The binder covered a largely helical surface of the target, a MIF4G domain-containing protein from Euteleostomi. Aromatic and aliphatic side chains made up much of this surface, which extended into an adjoining loop. Every structure and binding effect described here was computed, not measured.

Target sequence: MRARSIQEWVCYVTFICNVFDYLKVNNMPMVALVHPVYDCMMRLAQPDALKNEEEVDCLVLQLHRIGDQLEKANSQRMDELFFLLRDGFLLQEGLTSMARLLLLEILEFRAGGWMLSSTANKYYYSEISD

Starting binder sequence (65 residues): SSVRENLRIFFSLLRPHLKPIGIPGADEIVRTLKERALRELEDADDPNEDLEEVVMSIIEPVANR

This is the structural model for those sequences.
């Protein structure tokens, strides 16, 4: 999927995450989507994808929306994902400044229980705006 | 709630993504799949379980296009 077109790939990831977020069975996400969604997130977390700001934007956006639900559904896969994101933030060369900042933001977001404090919000969003 | 409403939500999400993926006739495809899916699910013994199967049968071919 990704090899054909980054735009089509990002569009597909957005679609599957929208289905996960909006389509509830007994007030719960559809179980069959949990692993496919994680597979998409893991692909966005690979070193080659982390160099592409469009893919990092997509990853961080979807994790803001459905990360808590995904962790409740399978915490082990969330740990695997965040090992990749932490390694990317700490070790990967060639990241843009924006990508590095987004990775730091999502690492803090998960650590804070999938929410931003008012202090973290001011740091990430007012300083970036400047 | 109902299986019918869940199908409406699913197809409303699917339709805009078919056009960027480049599938011509997206409106006709959505209409045909929705009508078929509704017919299959209205008399099902466990409509929510069958809903999941229907959704995945559509999502997986889209991913492999």
């Amino acid at each position: 999927m990704r090899a054909r077109s980054i735009q089509e790939w990002v569009c597909y990831v957005t679609f599957i995450c929208n289905v996960f977020d909006y389509l509830k069975v007994n007030n719960m996400p559809m179980v069959a989507l949990v692993h496919p969604v994680y597979d998409c997130m893991m692909r966005l977390a690979q070193p080659d994808a982390l160099k592409n700001e469009e893919e990092v934007d997509c990853l961080v956006l979807q994790l803001h929306r459905i990360g808590d639900q995904l962790e409740k559904a399978n915490s082990q896969r969330m740990d695997e994902l965040f090992f990749l994101l932490r390694d990317g933030f700490l070790l990967q060369e060639g990241l843009t400044s924006m990508a590095r900042l987004l990775l730091l933001e999502i690492l803090e977001f998960r650590a804070g229980g999938w929410m931003l404090s008012s202090t973290a919000n001011k740091y990430y969003y007012s300083e970036i705006s400047d | 709630s109902s299986v019918r409403e869940n199908l409406r939500i699913f197809f409303s999400l699917l339709r805009p993504h078919l056009k960027p993926i480049g599938i011509p006739g997206a409106d006709e495809i959505v209409r045909t799949l929705k009508e078929r899916a509704l017919r299959e699910l209205e008399d099902a013994d466990d409509p929510n379980e069958d809903l999941e199967e229907v959704v995945m049968s559509i999502i997986e071919p889209v991913a492999n296009r």

In the starting model, helix 1 of the binder lay along target residues C11, F15, N18, V19, Y22 and L23, while helix 3 met Y12, F15, V25, M30, A32 and L33. Each trial introduced one or more substitutions into the baseline, the best design up to that point, and was compared with it.

## Trial 1: E52R

The E52R variant was predicted to be a weaker binder of the target than the baseline. In helix 3 of the binder, E52 had rested against target M30 and A32 and formed a hydrogen bond to the A32 backbone. With arginine, no reliable binding arrangement emerged, so its contacts could not be assigned. A longer, positively charged side chain may have been hard to accommodate beside these nonpolar residues. The starting design remained the baseline.

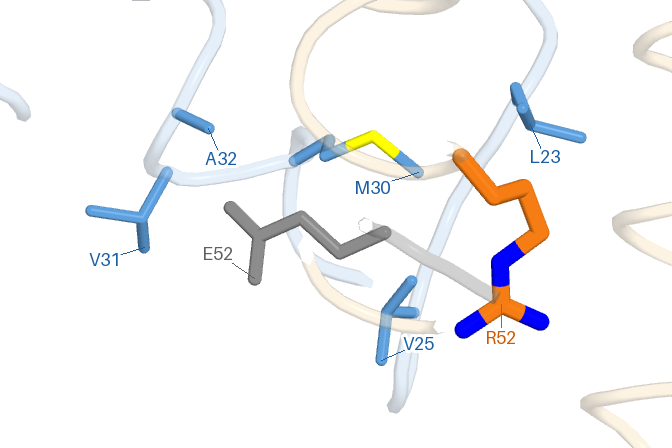
E52R is shown near target M30 and A32, with the variant laid onto the earlier pose; in the close-ups, the old side chain is gray, the new one orange and target residues blue. Each close-up shows one of several predicted models, with close polar atoms joined by dashes; the text follows the consensus of the predictions, so the two can differ.

## Trial 2: P20A

Given P20A, the variant was expected to surpass the baseline in binding by a wide margin. Binder P20, in helix 1, had only grazed target E8 and C11, and alanine made similarly marginal contact with Q7 and C11. New contacts appeared elsewhere, between binder I9 and target Y22, binder I21 and target C11, and binder I59 and target Y12. Proline lacks a backbone amide hydrogen and restricts helical geometry, whereas alanine readily adopts it, so the gain plausibly came from a better seating of helix 1. P20A was carried forward.

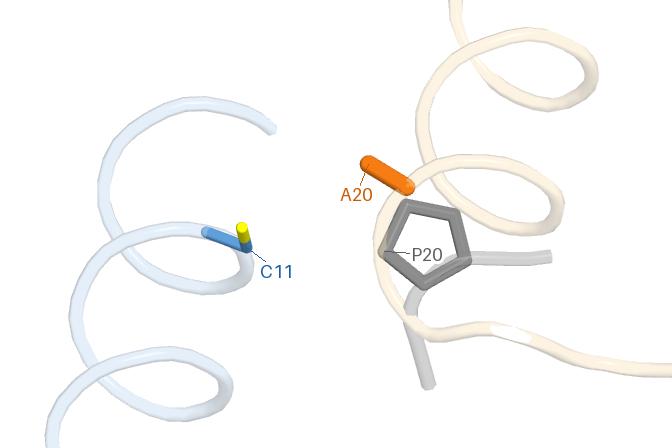
P20A is shown beside target C11.

## Trial 3: L13N

For the L13N variant, computed binding was much weaker than that of the baseline. Binder L13 projected from helix 1 into a patch formed by target F15, N18, V19 and Y22, and the asparagine variant could not be placed on the target with confidence. Asparagine is close to leucine in size, but its amide needs hydrogen-bonding partners when buried, which this mostly nonpolar patch was unlikely to supply. Leucine was retained.

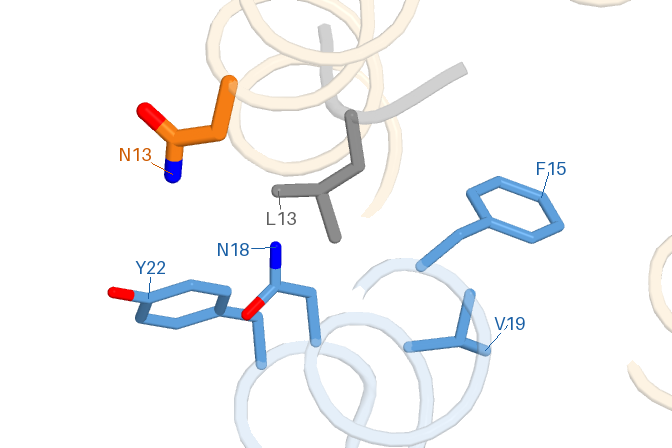
L13N is shown with target F15, N18, V19 and Y22.

## Trial 4: L51Y

Applied to the baseline, L51Y strongly disfavored binding in the prediction. Binder L51, in helix 3, had made no persistent contact with the target, whereas tyrosine reached target L23, V25 and M30. At the same time, binder N6, I9 and N48 lost their contacts with target L23, Y22 and V25, respectively. The bulky ring may have wedged against the target loop and displaced its neighbors, so that its own new contacts came at a net cost. The substitution was discarded.

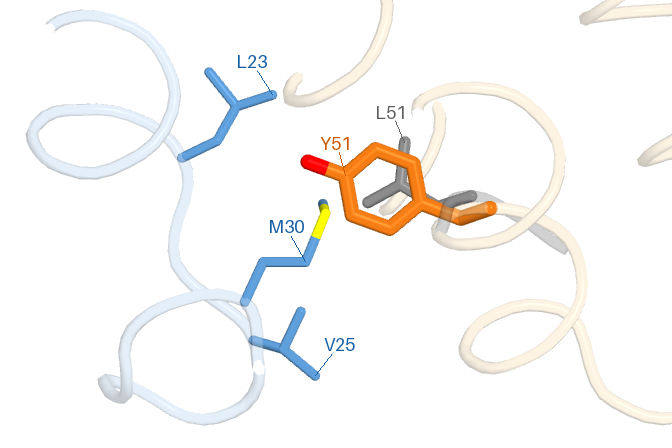
L51Y is shown with target L23, V25 and M30.

## Trial 5: F10Y

With F10Y, the modelled complex seemed far more loosely bound than the baseline. Binder F10, in helix 1, had nestled among target F15, V19 and L23, and the tyrosine variant yielded no dependable model of the complex. The two side chains differ only by a hydroxyl group, which suggested that this hydrophobic site lacked either the room or a polar partner for it. Phenylalanine was kept.

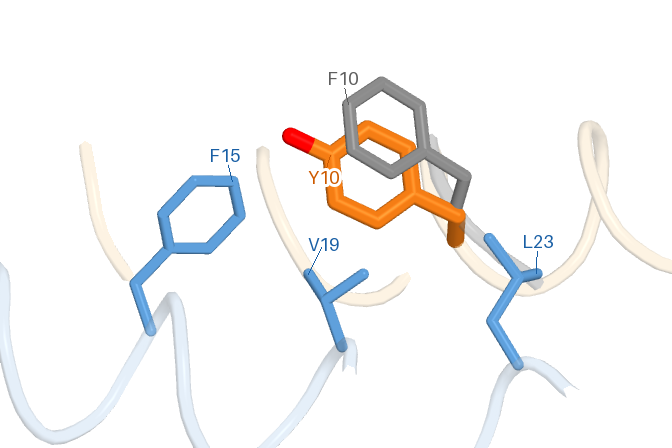
F10Y is shown with target F15, V19 and L23, with the variant laid onto the earlier pose.

## Trial 6: L51I

The L51I variant was compared with the baseline, and its predicted binding was judged about equivalent. Where binder L51 had lacked a stable target contact, isoleucine just brushed target V25. Binder M56 gained a contact with target M30, but binder I59 lost its contact with target Y12, and binder R65 came near the similarly charged target R4. This peripheral position appeared to tolerate an aliphatic residue of the same size, unlike the larger tyrosine. The baseline kept L51.

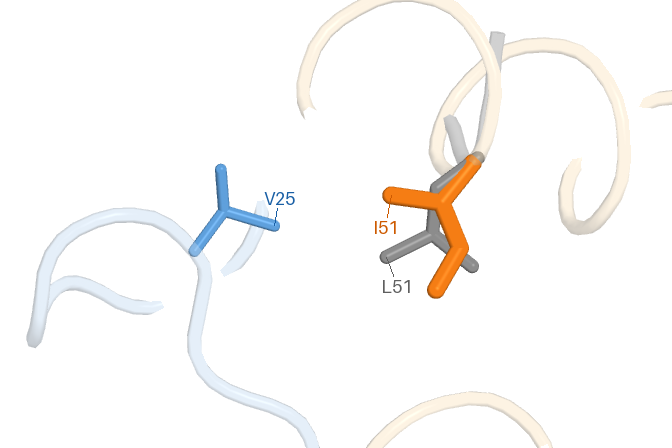
L51I is shown beside target V25.

## Trial 7: L13D/M56V

Set against the baseline, the L13D/M56V variant was predicted to be a much weaker binder. Binder L13 had engaged target F15, N18, V19 and Y22, and binder M56, in helix 3, had lain against target A32 and L33. No credible pose was obtained for the variant. Burying an aspartate is costly, and the result agreed with that of L13N, but the shorter valine might also have failed to reach the partners of M56. The two effects could not be separated, and neither substitution was adopted.

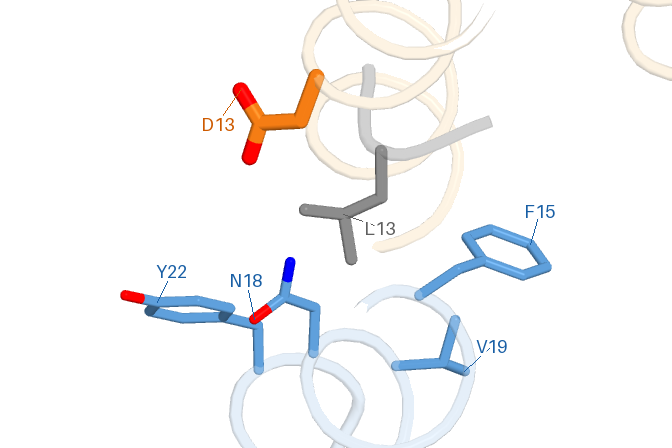
L13D is shown with target F15, N18, V19 and Y22, with the variant laid onto the earlier pose.

## Trial 8: N6E/H17Y

Given N6E/H17Y, the variant was expected to bind the target better than the baseline. Both positions lay in helix 1 of the binder. N6 had touched target L23 and formed a hydrogen bond to the target K24 backbone, and glutamate kept only the hydrogen bond. H17 had contacted target C11, Y12 and F15 and formed a hydrogen bond to the C11 backbone; tyrosine kept the same neighbors without that bond. Binder I9 and I59 also lost contact with target Y22 and Y12, respectively.

These changes in contacts did not explain the gain. The larger ring may have covered the target's aromatic residues more fully, but this trial alone could not credit either substitution. Both entered the baseline.

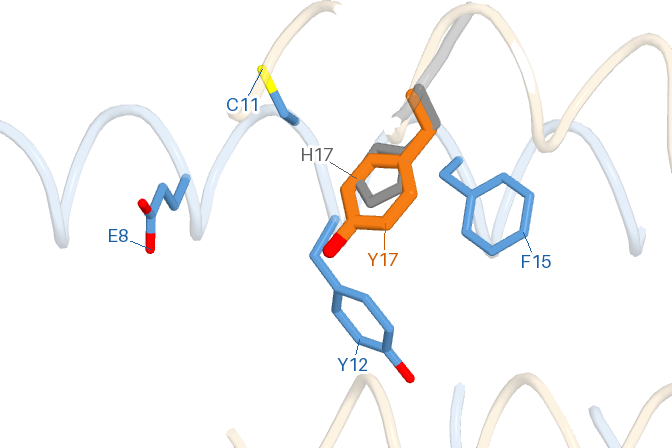
H17Y is shown with target E8, C11, Y12 and F15.

## Trial 9: E6F/F10V

For the E6F/F10V variant, predicted binding fell far below that of the baseline. Binder E6 had supplied the hydrogen bond to the target K24 backbone, and binder F10 had occupied the site lined by target F15, V19 and L23. The variant had no well-defined position on the target. A phenylalanine side chain at position 6 could not form that bond, and valine at position 10 would fill much less space than the ring it replaced. Either could have been responsible, and both were discarded.

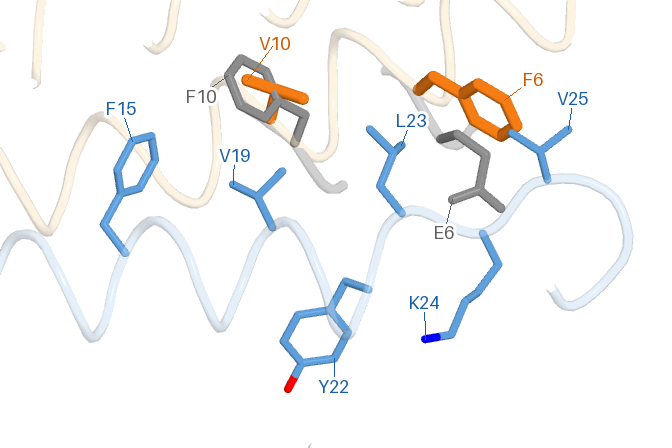
E6F/F10V is shown with target F15, V19, Y22, L23, K24 and V25.

## Trial 10: E52V

Applied to the baseline, E52V favored binding according to the calculation. Valine preserved the contact that binder E52 had made with target M30, while giving up both the contact with target A32 and the hydrogen bond to its backbone. That bond was therefore dispensable in the model. Together with E52R, the result suggested that a compact nonpolar side chain suited the methionine better than a long, charged one, which must shed water on binding. E52V was carried forward.

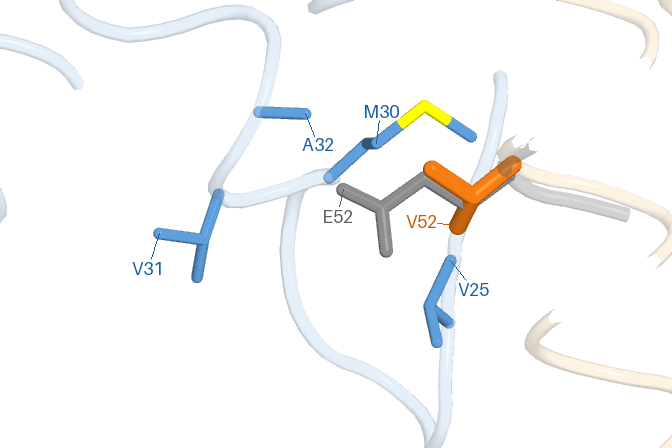
E52V is shown with target V25, M30, V31 and A32.

## Trial 11: I59E/V62W

With I59E/V62W, the computed complex seemed much more loosely bound than the baseline. In helix 3 of the binder, I59 had fitted against target F15, I16 and V19, and V62 against target Y12. The placement of the variant was too uncertain to define new contacts. Glutamate would bring a charge into a hydrophobic cluster, and tryptophan might have crowded Y12, but their individual effects remained unresolved. The baseline was unchanged.

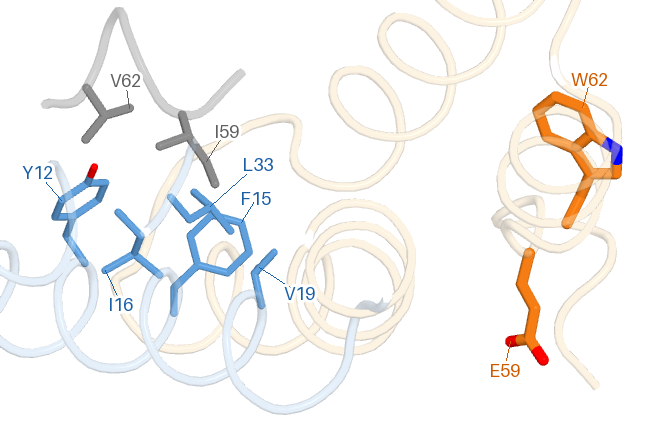
I59E/V62W is shown with target Y12, F15, I16, V19 and L33, with the variant laid onto the earlier pose.

## Trial 12: F10I

The F10I variant was evaluated against the baseline, and its modelled binding was judged far worse. Isoleucine still touched target V19 and L23 but no longer reached target F15, which binder F10 had contacted. Hydrophobicity alone thus appeared insufficient. Taken with F10Y and the double variant containing F10V, this pointed to a site closely matched to the size and shape of an unsubstituted phenyl ring. F10 was retained.

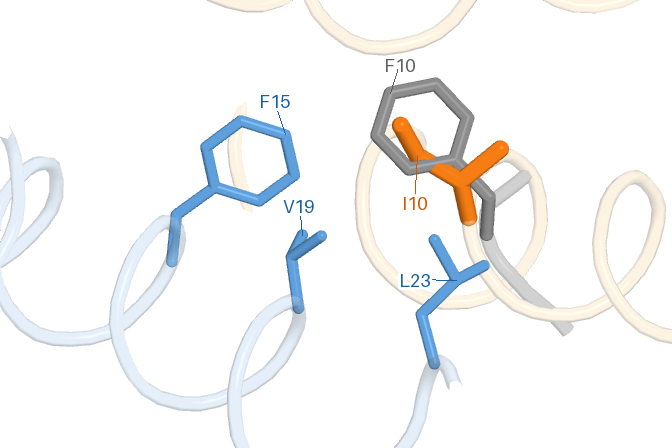
F10I is shown with target F15, V19 and L23.

## Trial 13: V62P

Relative to the baseline, the V62P variant was predicted to be a far weaker binder. Binder V62 had leaned against target Y12, whereas proline made no lasting target contact and the binder shifted on the target. Proline probably distorted the end of helix 3, and the loss of the Y12 contact may have added to the cost. Valine was kept.

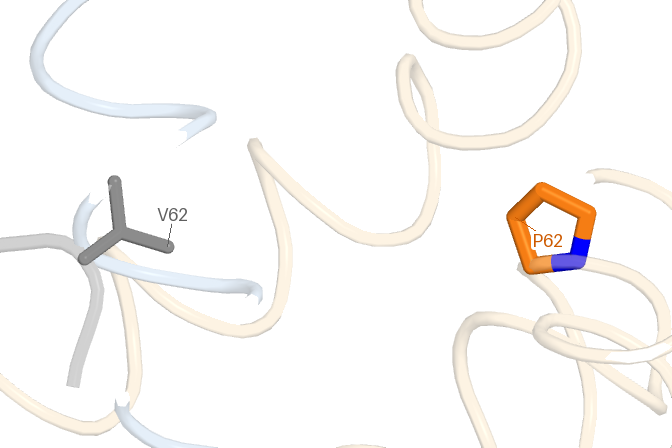
V62P is shown with the old binder laid onto the new pose, with no target residue close enough to be drawn.

## Trial 14: Y17L

Given Y17L, the variant was expected to fall well short of the baseline in binding. Binder Y17 had covered target C11, Y12 and F15, but leucine held no consistent contact with the target. The binder moved to a different pose, and its I21 and I59 lost contact with target C11 and I16, respectively. A broad, flat ring at position 17 seemed to help hold this end of the interface in place, a role the smaller, branched leucine did not fill. The substitution was not adopted.

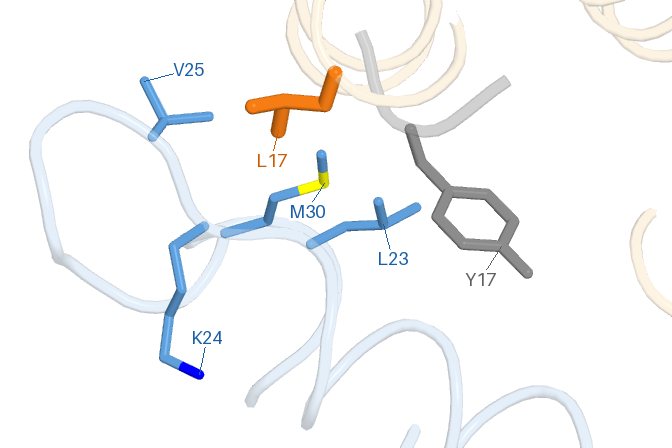
Y17L is shown with target L23, K24, V25 and M30, with the old binder laid onto the new pose.

## Trial 15: L14Y

For the L14Y variant, binding was computed to be much weaker than that of the baseline. Binder L14, in helix 1, had abutted target F15, and no trustworthy pose was found once it was replaced. Because binder F10, L13, Y17 and I59 also surrounded F15, there may have been little space for a larger side chain carrying a hydroxyl group. Leucine was retained.

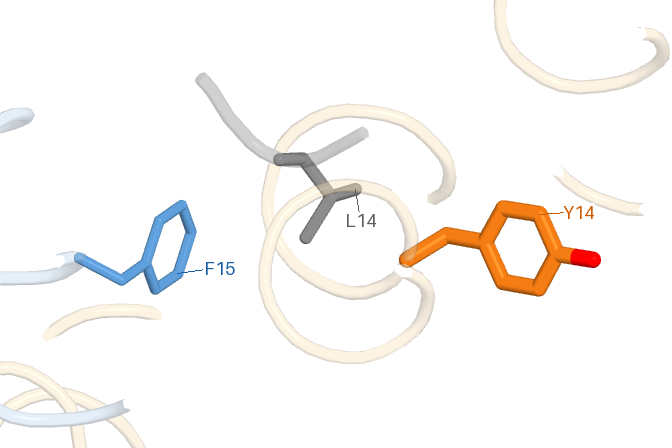
L14Y is shown beside target F15, with the variant laid onto the earlier pose.

## Trial 16: Y17H

Applied to the baseline, Y17H was predicted to disfavor binding strongly. Histidine, the original residue at this binder position, contacted target C11, Y12 and F15 just as tyrosine did, so the identity of the partners did not explain the loss. Its smaller, more polar ring may have buried that surface less effectively. This reversion isolated position 17 and supported tyrosine as a contributor to the gain from N6E/H17Y, although the background now included V52 and the effect of N6E alone remained unknown. Y17 was kept.

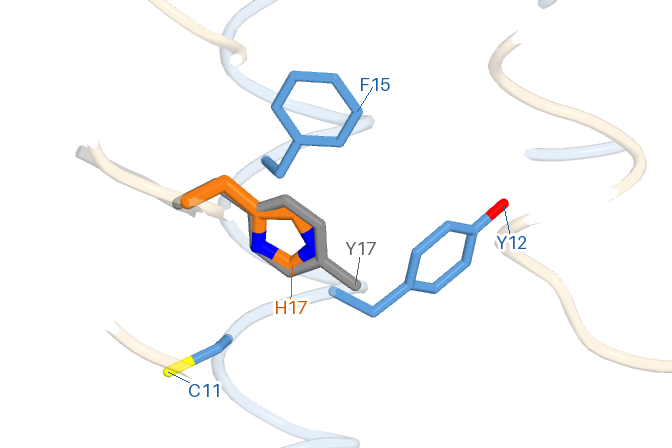
Y17H is shown with target C11, Y12 and F15.

## Final design and requirements of the target

The best design overall was the one obtained in trial 10, carrying N6E/H17Y/P20A/E52V. It was predicted to bind far better than the starting design, and its interface was modelled with confidence.

Final binder sequence: SSVREELRIFFSLLRPYLKAIGIPGADEIVRTLKERALRELEDADDPNEDLVEVVMSIIEPVANR

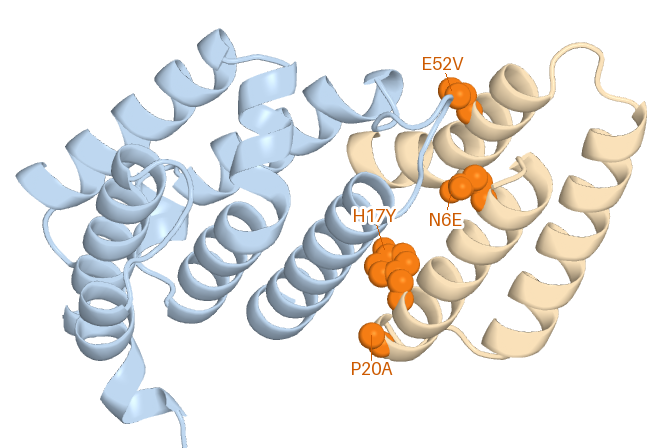
The whole final complex is shown with the target in pale blue, the binder in pale orange and the side chains that differ from the start as orange spheres.

The predictions favored a closely fitted hydrophobic surface centered on target F15. On binder helix 1, this meant phenylalanine at position 10 against target F15, V19 and L23, leucines at positions 13 and 14, and tyrosine at position 17 over target C11, Y12 and F15. Alanine was much preferred to proline at position 20, apparently for its effect on the helix. Binder E6 formed a hydrogen bond to the target K24 backbone, though its separate value was not established.

On binder helix 3, the predictions favored a compact nonpolar residue at position 52 beside target M30, leucine or isoleucine at position 51, and valine over proline at position 62 beside target Y12. Binder M56 and I59 extended the nonpolar surface toward target L33 and I16, respectively, but were changed only in double substitutions. The calculations argued against polar residues at position 13, arginine at 52, tyrosine at 10, 14 or 51, and smaller side chains at 10 or 17. Across the trials, predicted binding appeared to depend more on shape and nonpolar fit than on adding contacts or preserving every hydrogen bond.